Q: The target is antibiotic biosynthesis monooxygenase from an Anaerolineae bacterium: MIVIHVVVSIKPEYQAEFVSQEQKFMAAAQQMAGCRSFSLYKDVHQENTFAIYETWETSADFENYQQSDLFSQYRQSIGPMLMGEPTSNYYNAAPLTN

The starting design is a minibinder of 74 residues: SRSNRPVLQSVEVEVDGKPVRVIFVLQPDGRVKVFTNDPKAGRVAEFLAREAEERGIEDDDLADLAERLREAFR

Predicted structure:
């Protein structure tokens, strides 16, 4: 299982629009083959900073998503809202059981 | 030890009868970022994260931080 963790900072004037558009985008992305989860979380300390948390069955599924028109159109729509470059980290993950 | 890349730990807790995800990210510089959409879980997780930073958290300690959060909401 592949975990993608993307941290984005959003211009204050776009915060509500970003959340609204991201929720619609996530609903569409969750329908893509191999997508196990796709969620938005707030940084509890930094205003206007969010984490996009994605899990995919395989790296190939994630690569197919990155090549999709859905992803391309999404990047174009949110690009003007960003306060700098997003940071992305990729992980191989196993369940934590305690 | 602490890697030169962020280390992530995800945990689910129950807050007021519903599942809430909290994500801890240990930065290479020893800071712990906390992400969640629930204000109650966020306040407790932030407190635990700051306490862990004061003790000098390392990669292997991140699972213990997540378990402490689970204990707080048990």
């Amino acid at each position: 299982m592949i975990v993608i963790h993307v941290v984005v900072s959003i211009k204050p004037e776009y915060q509500a629009e970003f959340v609204s558009q991201e929720q619609k985008f996530m609903a569409a992305a969750q329908q893509m083959a191999g997508c196990r989860s796709f969620s938005l979380y707030k940084d509890v300390h930094q205003e206007n900073t969010f984490a996009i948390y994605e899990t995919w069955e395989t790296s190939a599924d994630f690569e197919n998503y990155q090549q999709s028109d859905l992803f391309s159109q999404y990047r174009q729509s949110i690009g003007p809202m960003l306060m700098g470059e997003p940071t992305s980290n990729y992980y191989n993950a196993a369940p934590l059981t305690n | 030890s602490r890697s030169n890349r962020p280390v992530l730990q995800s945990v689910e807790v129950e807050v007021d009868g519903k599942p809430v995800r909290v994500i801890f990210v240990l930065q290479p510089d020893g800071r712990v970022k906390v992400f969640t959409n629930d204000p109650k879980a966020g306040r407790v997780a932030e407190f635990l994260a700051r306490e862990a930073e004061e003790r000098g958290i390392e990669d292997d300690d991140l699972a213990d931080l997540a378990e402490r959060l689970r204990e707080a909401f048990r």

How does it sit?

A: All structures and outcomes here are model predictions, and experiments might show something different. The binder's third strand runs along a target strand, with backbone hydrogen bonds from binder V34 to target V44 and from binder T36 to target K42. Between them, binder F35 lies against target H5, V7, K42, D43, F50 and A51. The binder's first two strands cover target H5, Y41, Y53 and Y91.

Q: Take P6→A + L8→S + V25→K. Binder loop residue P6 rests on target N89 and makes a backbone hydrogen bond to Y91. In the binder's strands, L8 meets target H5, Y53 and Y91, and V25 grazes H5. What happens?

A: The predicted effect is strongly negative, with no reliable placement on the target. A small polar serine probably cannot cover those rings as leucine does, though the other replacements may contribute. The start remains the incumbent, the best design so far.

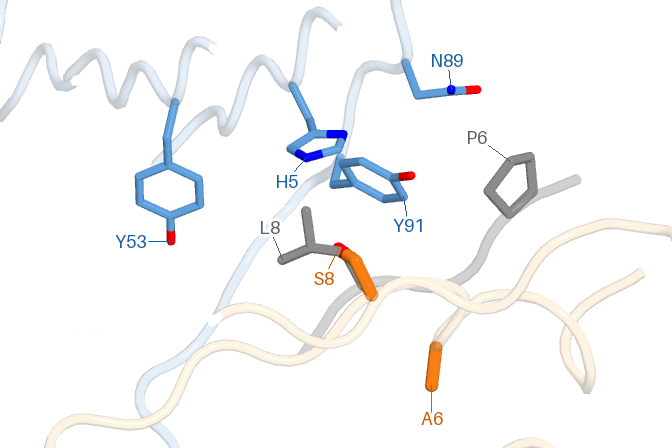
Binder L8→S and P6→A overlaid on the incumbent's pose, with old side chains gray, new ones orange, and target H5, Y53, N89 and Y91 blue. Only one of the repeated predictions is pictured each time, with dashes for its possible hydrogen bonds; the text follows the consensus of the predictions, so the two can differ.

Q: What about L8→A + S10→E + F35→Y? Binder L8 and S10 both touch target Y53, and F35 occupies the patch around target V7, F50 and A51.

A: This is a far poorer predicted binder, without a dependable pose. Alanine removes nonpolar surface, glutamate adds charge beside a ring, and tyrosine brings a hydroxyl into a crowded site. Any could be responsible.

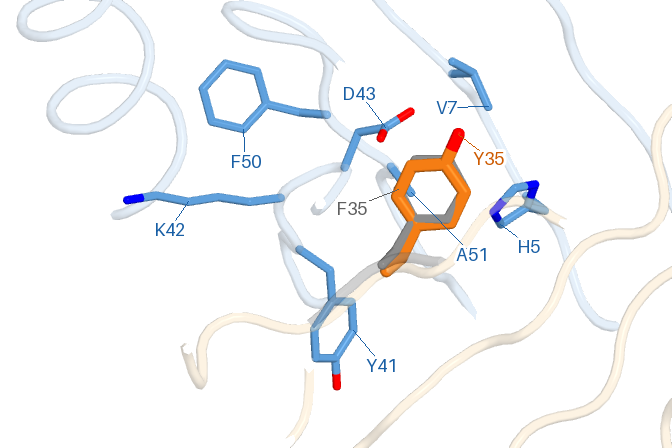
Binder F35→Y overlaid on the incumbent's pose, with target H5, V7, Y41, K42, D43, F50 and A51.

Q: And D29→S, in a binder loop with no lasting target contact?

A: The predicted effect is about neutral. Serine also stays clear of the target, so the lost charge seems to matter little. The incumbent stays.

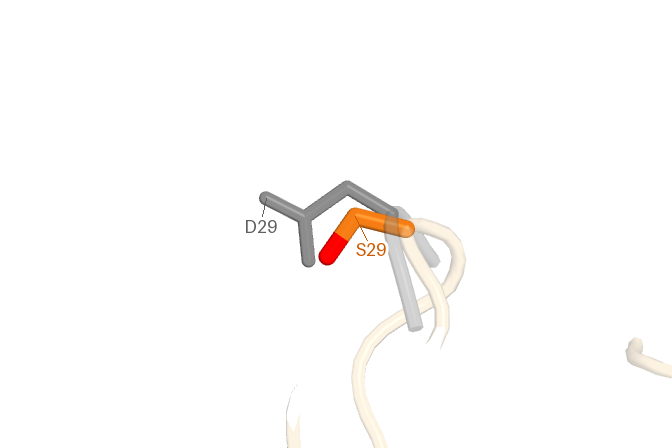
Binder D29→S, with no target residue near enough to draw.

Q: Consider V25→Q + V34→K + R74→D. Binder V25 brushes target H5, V34 pairs with and leans on target V44, and terminal R74 has no steady partner.

A: The predicted effect is negative, so these are dropped. Q25 hydrogen bonds to target H5, K34 keeps the strand pairing, and binder F35 and T36 newly touch target Y41 and V44 respectively. However, binder N37 loses its hydrogen bonds to the backbone of target L40 and K42, which may outweigh those gains.

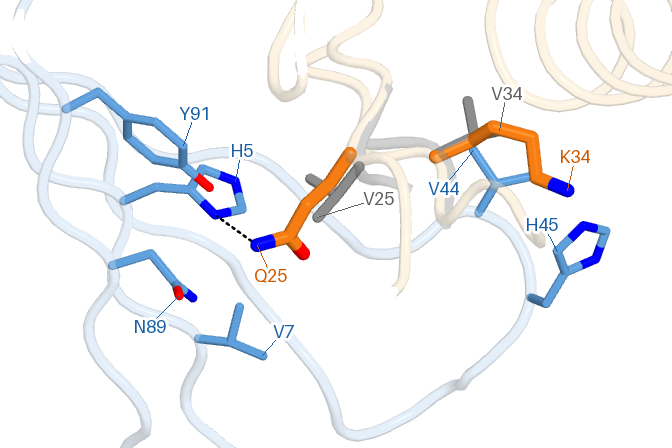
Binder V34→K and V25→Q, with target H5, V7, V44, H45, N89 and Y91.

Q: How does I23→Y + V34→A + F35→D fare? Binder I23, on the second strand, lies against target Y41 and Y53. V34 meets target V44, and F35 fills its patch around target A51.

A: It is a much poorer predicted binder, with no convincing pose. Aspartate puts a negative charge among nonpolar groups and near target D43, a plausible cause, though it is not separated from the other replacements.

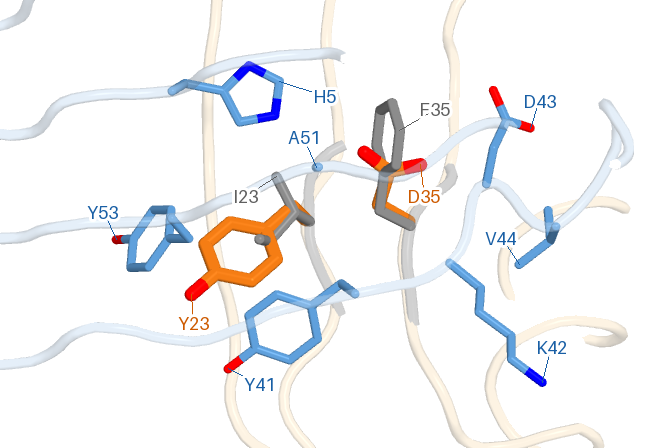
Binder F35→D and I23→Y overlaid on the incumbent's pose, with target H5, Y41, K42, D43, V44, A51 and Y53.

Q: Suppose P6→H + L8→M + R21→V. Binder P6 touches target N89 and Y91, L8 touches H5, Y53 and Y91, and second-strand R21 lies along and hydrogen bonds to target Y41.

A: The predicted effect is heavily negative, and the pose is uncertain. Methionine stays nonpolar but lacks leucine's branched shape, histidine loosens a loop that proline restrains, and valine cannot make arginine's side-chain hydrogen bond. The blame cannot be divided.

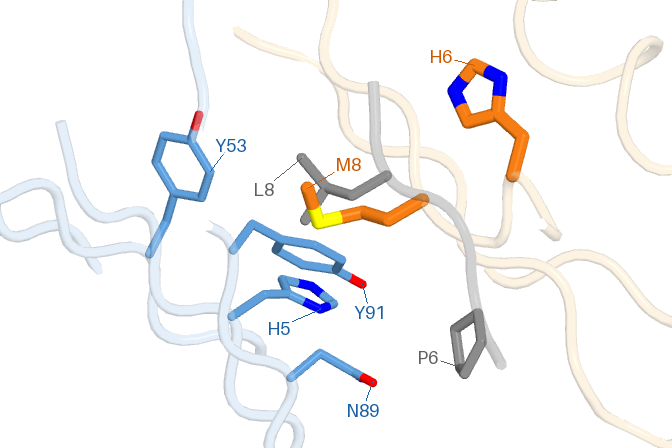
Binder L8→M and P6→H, with target H5, Y53, N89 and Y91.

Q: What of K33→R + E67→R? Binder K33, on the third strand, only skims target D43 and Q46. E67, in the second helix, has no steady contact.

A: This is a better predicted binder and becomes the incumbent. R33 forms a salt bridge with target D43, while R67 has no steady partner in this design. Arginine's longer reach and broad charged tip probably suit the aspartate, although the charge reversal at 67 may also help.

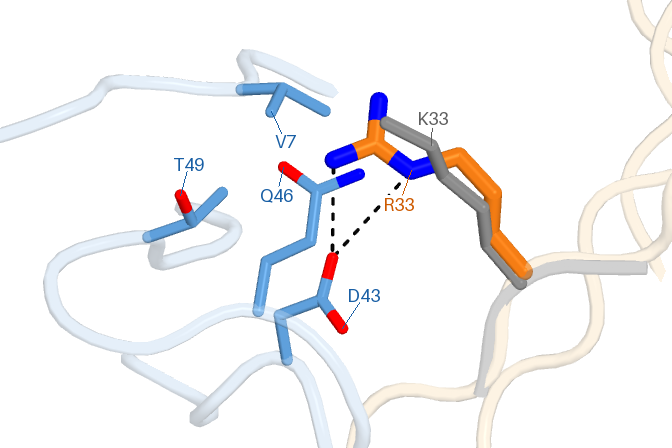
Binder K33→R, with target V7, D43, Q46 and T49.

Q: And Q9→V? In the incumbent, this first-strand binder residue makes only glancing contact with target L96.

A: The predicted effect is positive, and V9 is carried forward. It settles against target L96, although binder R21 loses its hydrogen bond to target Y41. Valine likely helps because it is nonpolar, like its partner, and its branched side chain favors a strand.

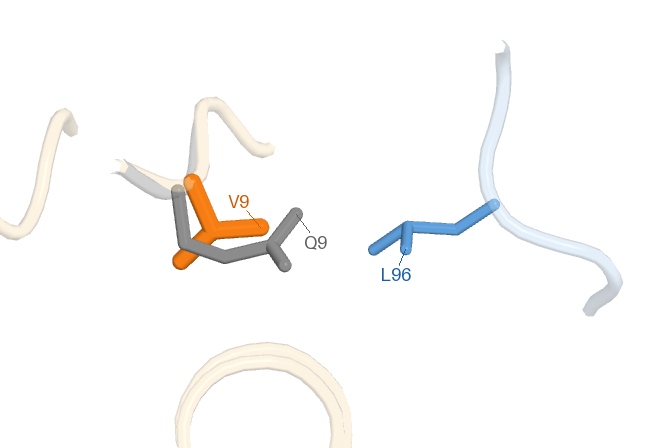
Binder Q9→V, with target L96.

Q: Take F35→I + R70→E. Binder F35 spans target H5, V7, K42, D43, F50 and A51, and second-helix R70 hydrogen bonds to the backbone of target N98.

A: The result is a far poorer predicted binder that finds no reliable pose. Isoleucine may underfill the space a flat ring occupies, and glutamate cannot donate arginine's hydrogen bond. Either could matter.

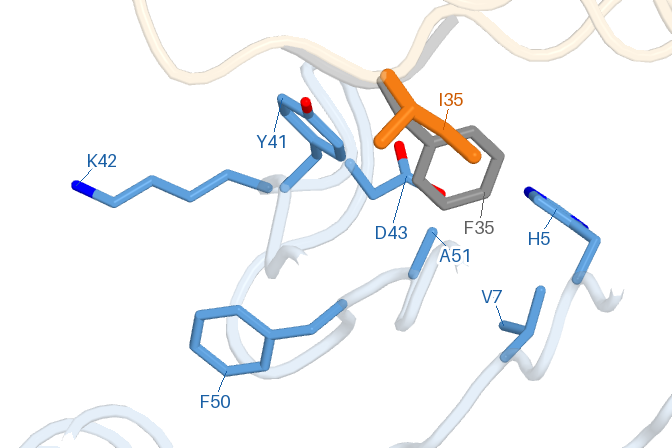
Binder F35→I overlaid on the incumbent's pose, with target H5, V7, Y41, K42, D43, F50 and A51.

Q: What does E71→R do, at a position in the binder's second helix with no steady target partner?

A: Predicted binding is essentially unchanged. Arginine finds no partner either, which probably explains the indifference, and it is not adopted here.

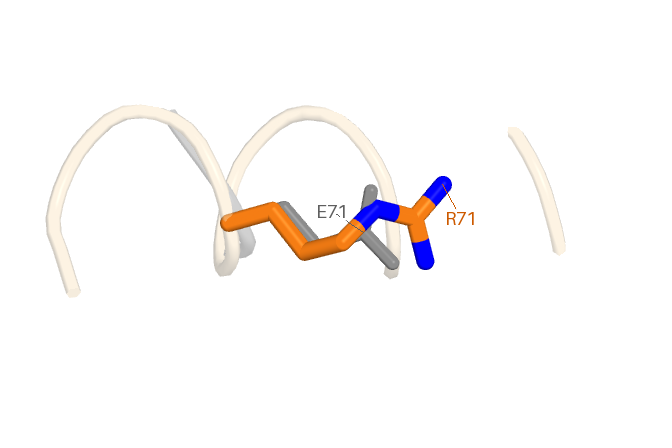
Binder E71→R, with no target residue near enough to draw.

Q: And L8→K? In the incumbent, binder L8 sits against target H5 and Y91.

A: The predicted effect is strongly negative, and no trustworthy pose remains. As a lone replacement, it shows that position 8 matters in itself. Covering a charge between those rings is probably costly, and the earlier designs with serine, alanine and methionine are consistent with a preference for leucine.

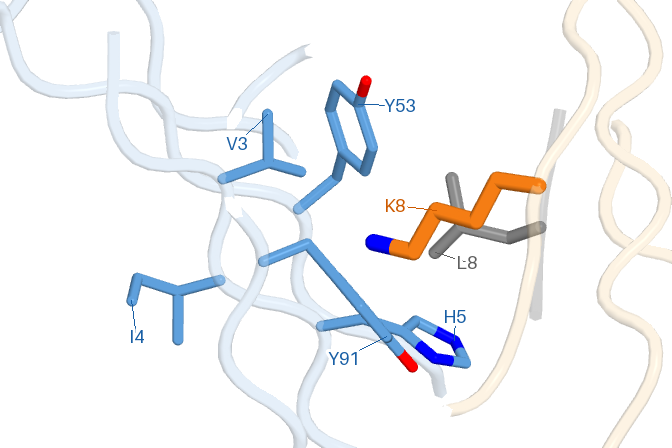
Binder L8→K, with target V3, I4, H5, Y53 and Y91.

Q: Consider K18→R + E46→A + E71→R. Binder K18, on the second strand, and E71 have no steady contacts. First-helix E46 lightly brushes target V44 and H45.

A: This is a better predicted binder, and the incumbent takes all three. A46 still only brushes those residues and neither new arginine engages the target, but binder R67 gains a hydrogen bond to the backbone of target T97. The replaced residues' own contacts do not explain the gain, and E71→R alone was neutral, so the effect may be indirect.

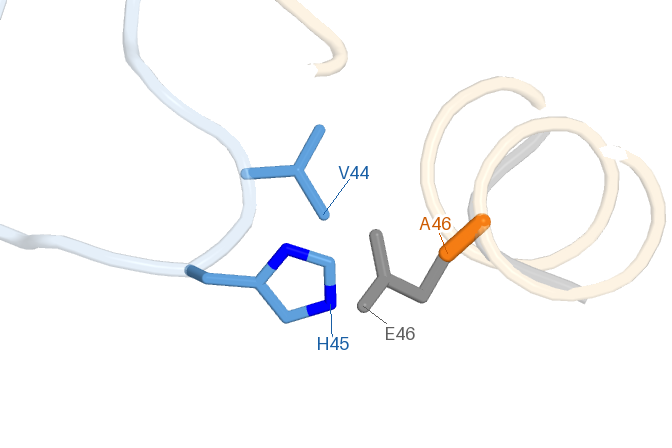
Binder E46→A, with target V44 and H45.

Q: What about P6→L + F35→W? Binder P6 holds target N89 and Y91, and F35 sits in its patch around target V7, F50 and A51.

A: The predicted effect is large and negative. W35 keeps phenylalanine's partners and adds target T49, and binder V7 reaches target Y91. But L6 gives up proline's contacts and merely grazes target L96, while binder R67 loses its bond to the target T97 backbone. Losing the loop's hold or accommodating a larger ring could each disturb the fit.

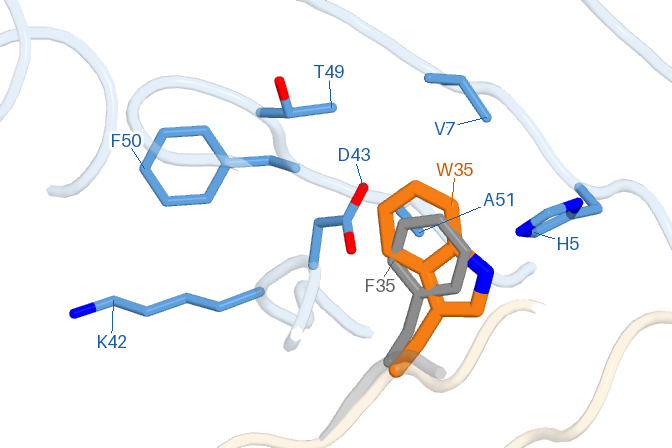
Binder F35→W, with target H5, V7, K42, D43, T49, F50 and A51.

Q: Suppose V34→L + R50→E + R67→H. Binder V34 pairs with target V44, and first-helix R50 skims target H45. R67 now hydrogen bonds to target T97 and the backbone of T97 and N98, and lies against N98.

A: That gives a much poorer predicted binder. L34 preserves the pairing, but E50 and H67 have no steady contacts. Binder P6 loses its bond to target Y91, V9 leaves target L96, and S10 leaves target Y53, which L8 now touches. Histidine may be too short to hold the target's tail, though its share of the loss is uncertain.

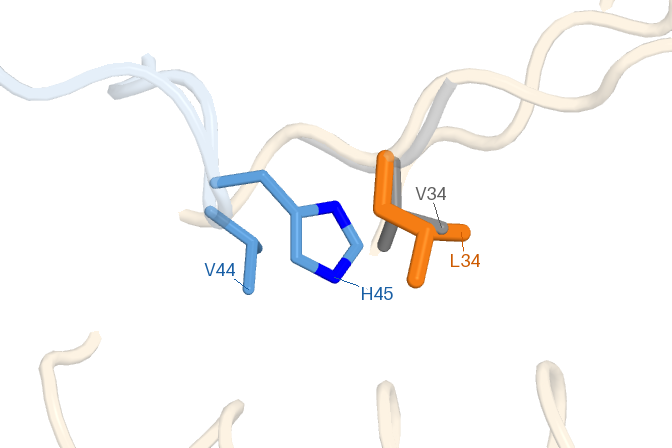
Binder V34→L, with target V44 and H45.

Q: And N37→F? This binder loop residue hydrogen bonds to the backbone of target L40 and K42 and rests on Y41.

A: Its predicted effect is strongly negative. F37 touches target L40, Y41, K42 and F50, and binder L8 reaches target Y53, but the hydrogen bonds vanish and binder F35 loses target V7. The target's backbone here apparently needs a polar partner more than extra nonpolar cover.

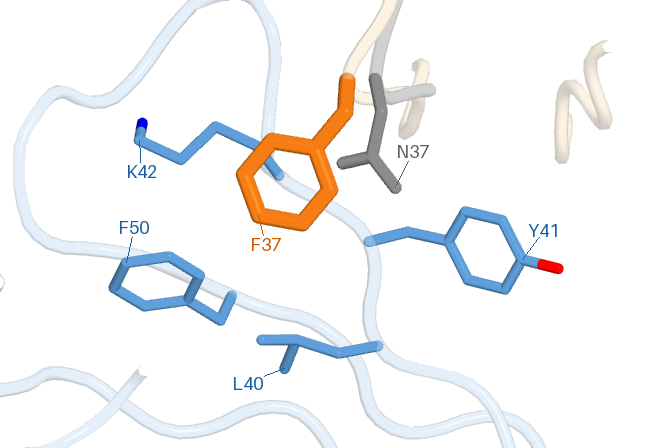
Binder N37→F, with target L40, Y41, K42 and F50.

Q: How about N37→I + R70→Y? Binder N37 bonds to target L40 and K42, while R70 now only brushes target T97 and N98.

A: This is also a far poorer predicted binder. I37 touches only target Y41, and Y70 has no steady contact. Binder L8 gains target Y53, while F35 loses target F50. Like phenylalanine, isoleucine cannot replace asparagine's hydrogen bonds, a likely cause even though position 70 changes too.

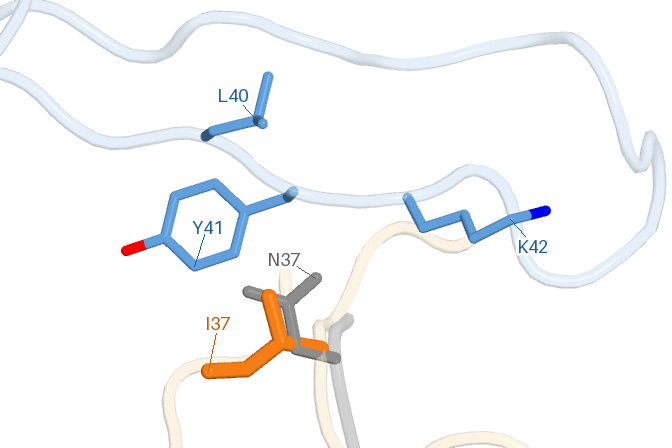
Binder N37→I, with target L40, Y41 and K42.

Q: Take I23→W + R70→D. Binder I23 lies on target Y41 and Y53, and R70 grazes target T97 and N98.

A: The predicted effect is sharply negative. W23 keeps both tyrosines, and D70 has no steady partner. Binder R5 bonds to the backbone of target Y90 and binder V25 meets target H5, but S10 loses target Y53 and F35 loses target H5 and V7. Tryptophan's bulk may shift the binder's sheet, though the aspartate could contribute.

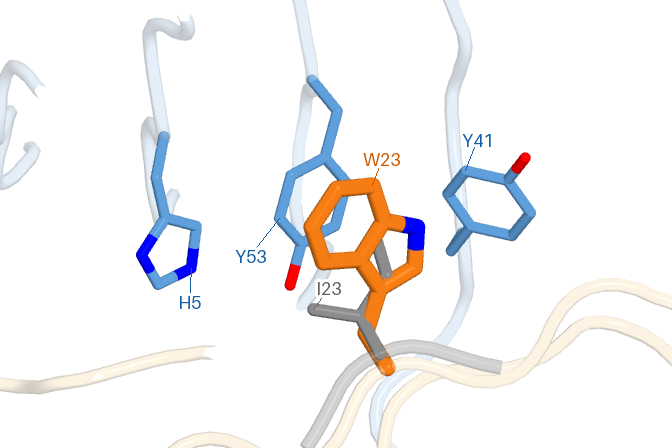
Binder I23→W, with target H5, Y41 and Y53.

Q: Which design is best overall?

A: The incumbent, which carries Q9→V + K18→R + K33→R + E46→A + E67→R + E71→R: SRSNRPVLVSVEVEVDGRPVRVIFVLQPDGRVRVFTNDPKAGRVAAFLAREAEERGIEDDDLADLARRLRRAFR

It is a far better predicted binder than the start, and its interface is modelled with confidence.

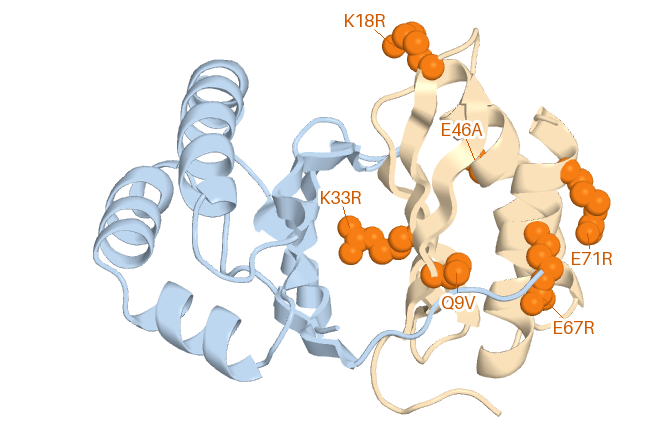
The final complex, with the target pale blue, the binder pale orange, and side chains that differ from the start as orange spheres.

Q: What does this target want from a binder?

A: The predictions favor a strand paired with target K42 and V44 through binder positions 36 and 34, followed by asparagine at 37 to bond with the backbone of target L40 and K42. They favor phenylalanine at 35, although every alternative came with other replacements. Leucine at 8 covers target H5 and Y91, proline at 6 meets N89 and Y91, and binder S10, R21 and I23 meet the target's Y41 and Y53 surface, with S10 hydrogen bonding to Y53.

At the edges, they favor valine at 9 against target L96, arginine at 33 for target D43, and arginine at 67 for target T97 and N98, with valine the only one of these gains shown in isolation. They disfavor charge at 8 and nonpolar side chains at 37, and suggest caution with larger rings at 23 or 35, where added contacts accompany poorer predicted binding.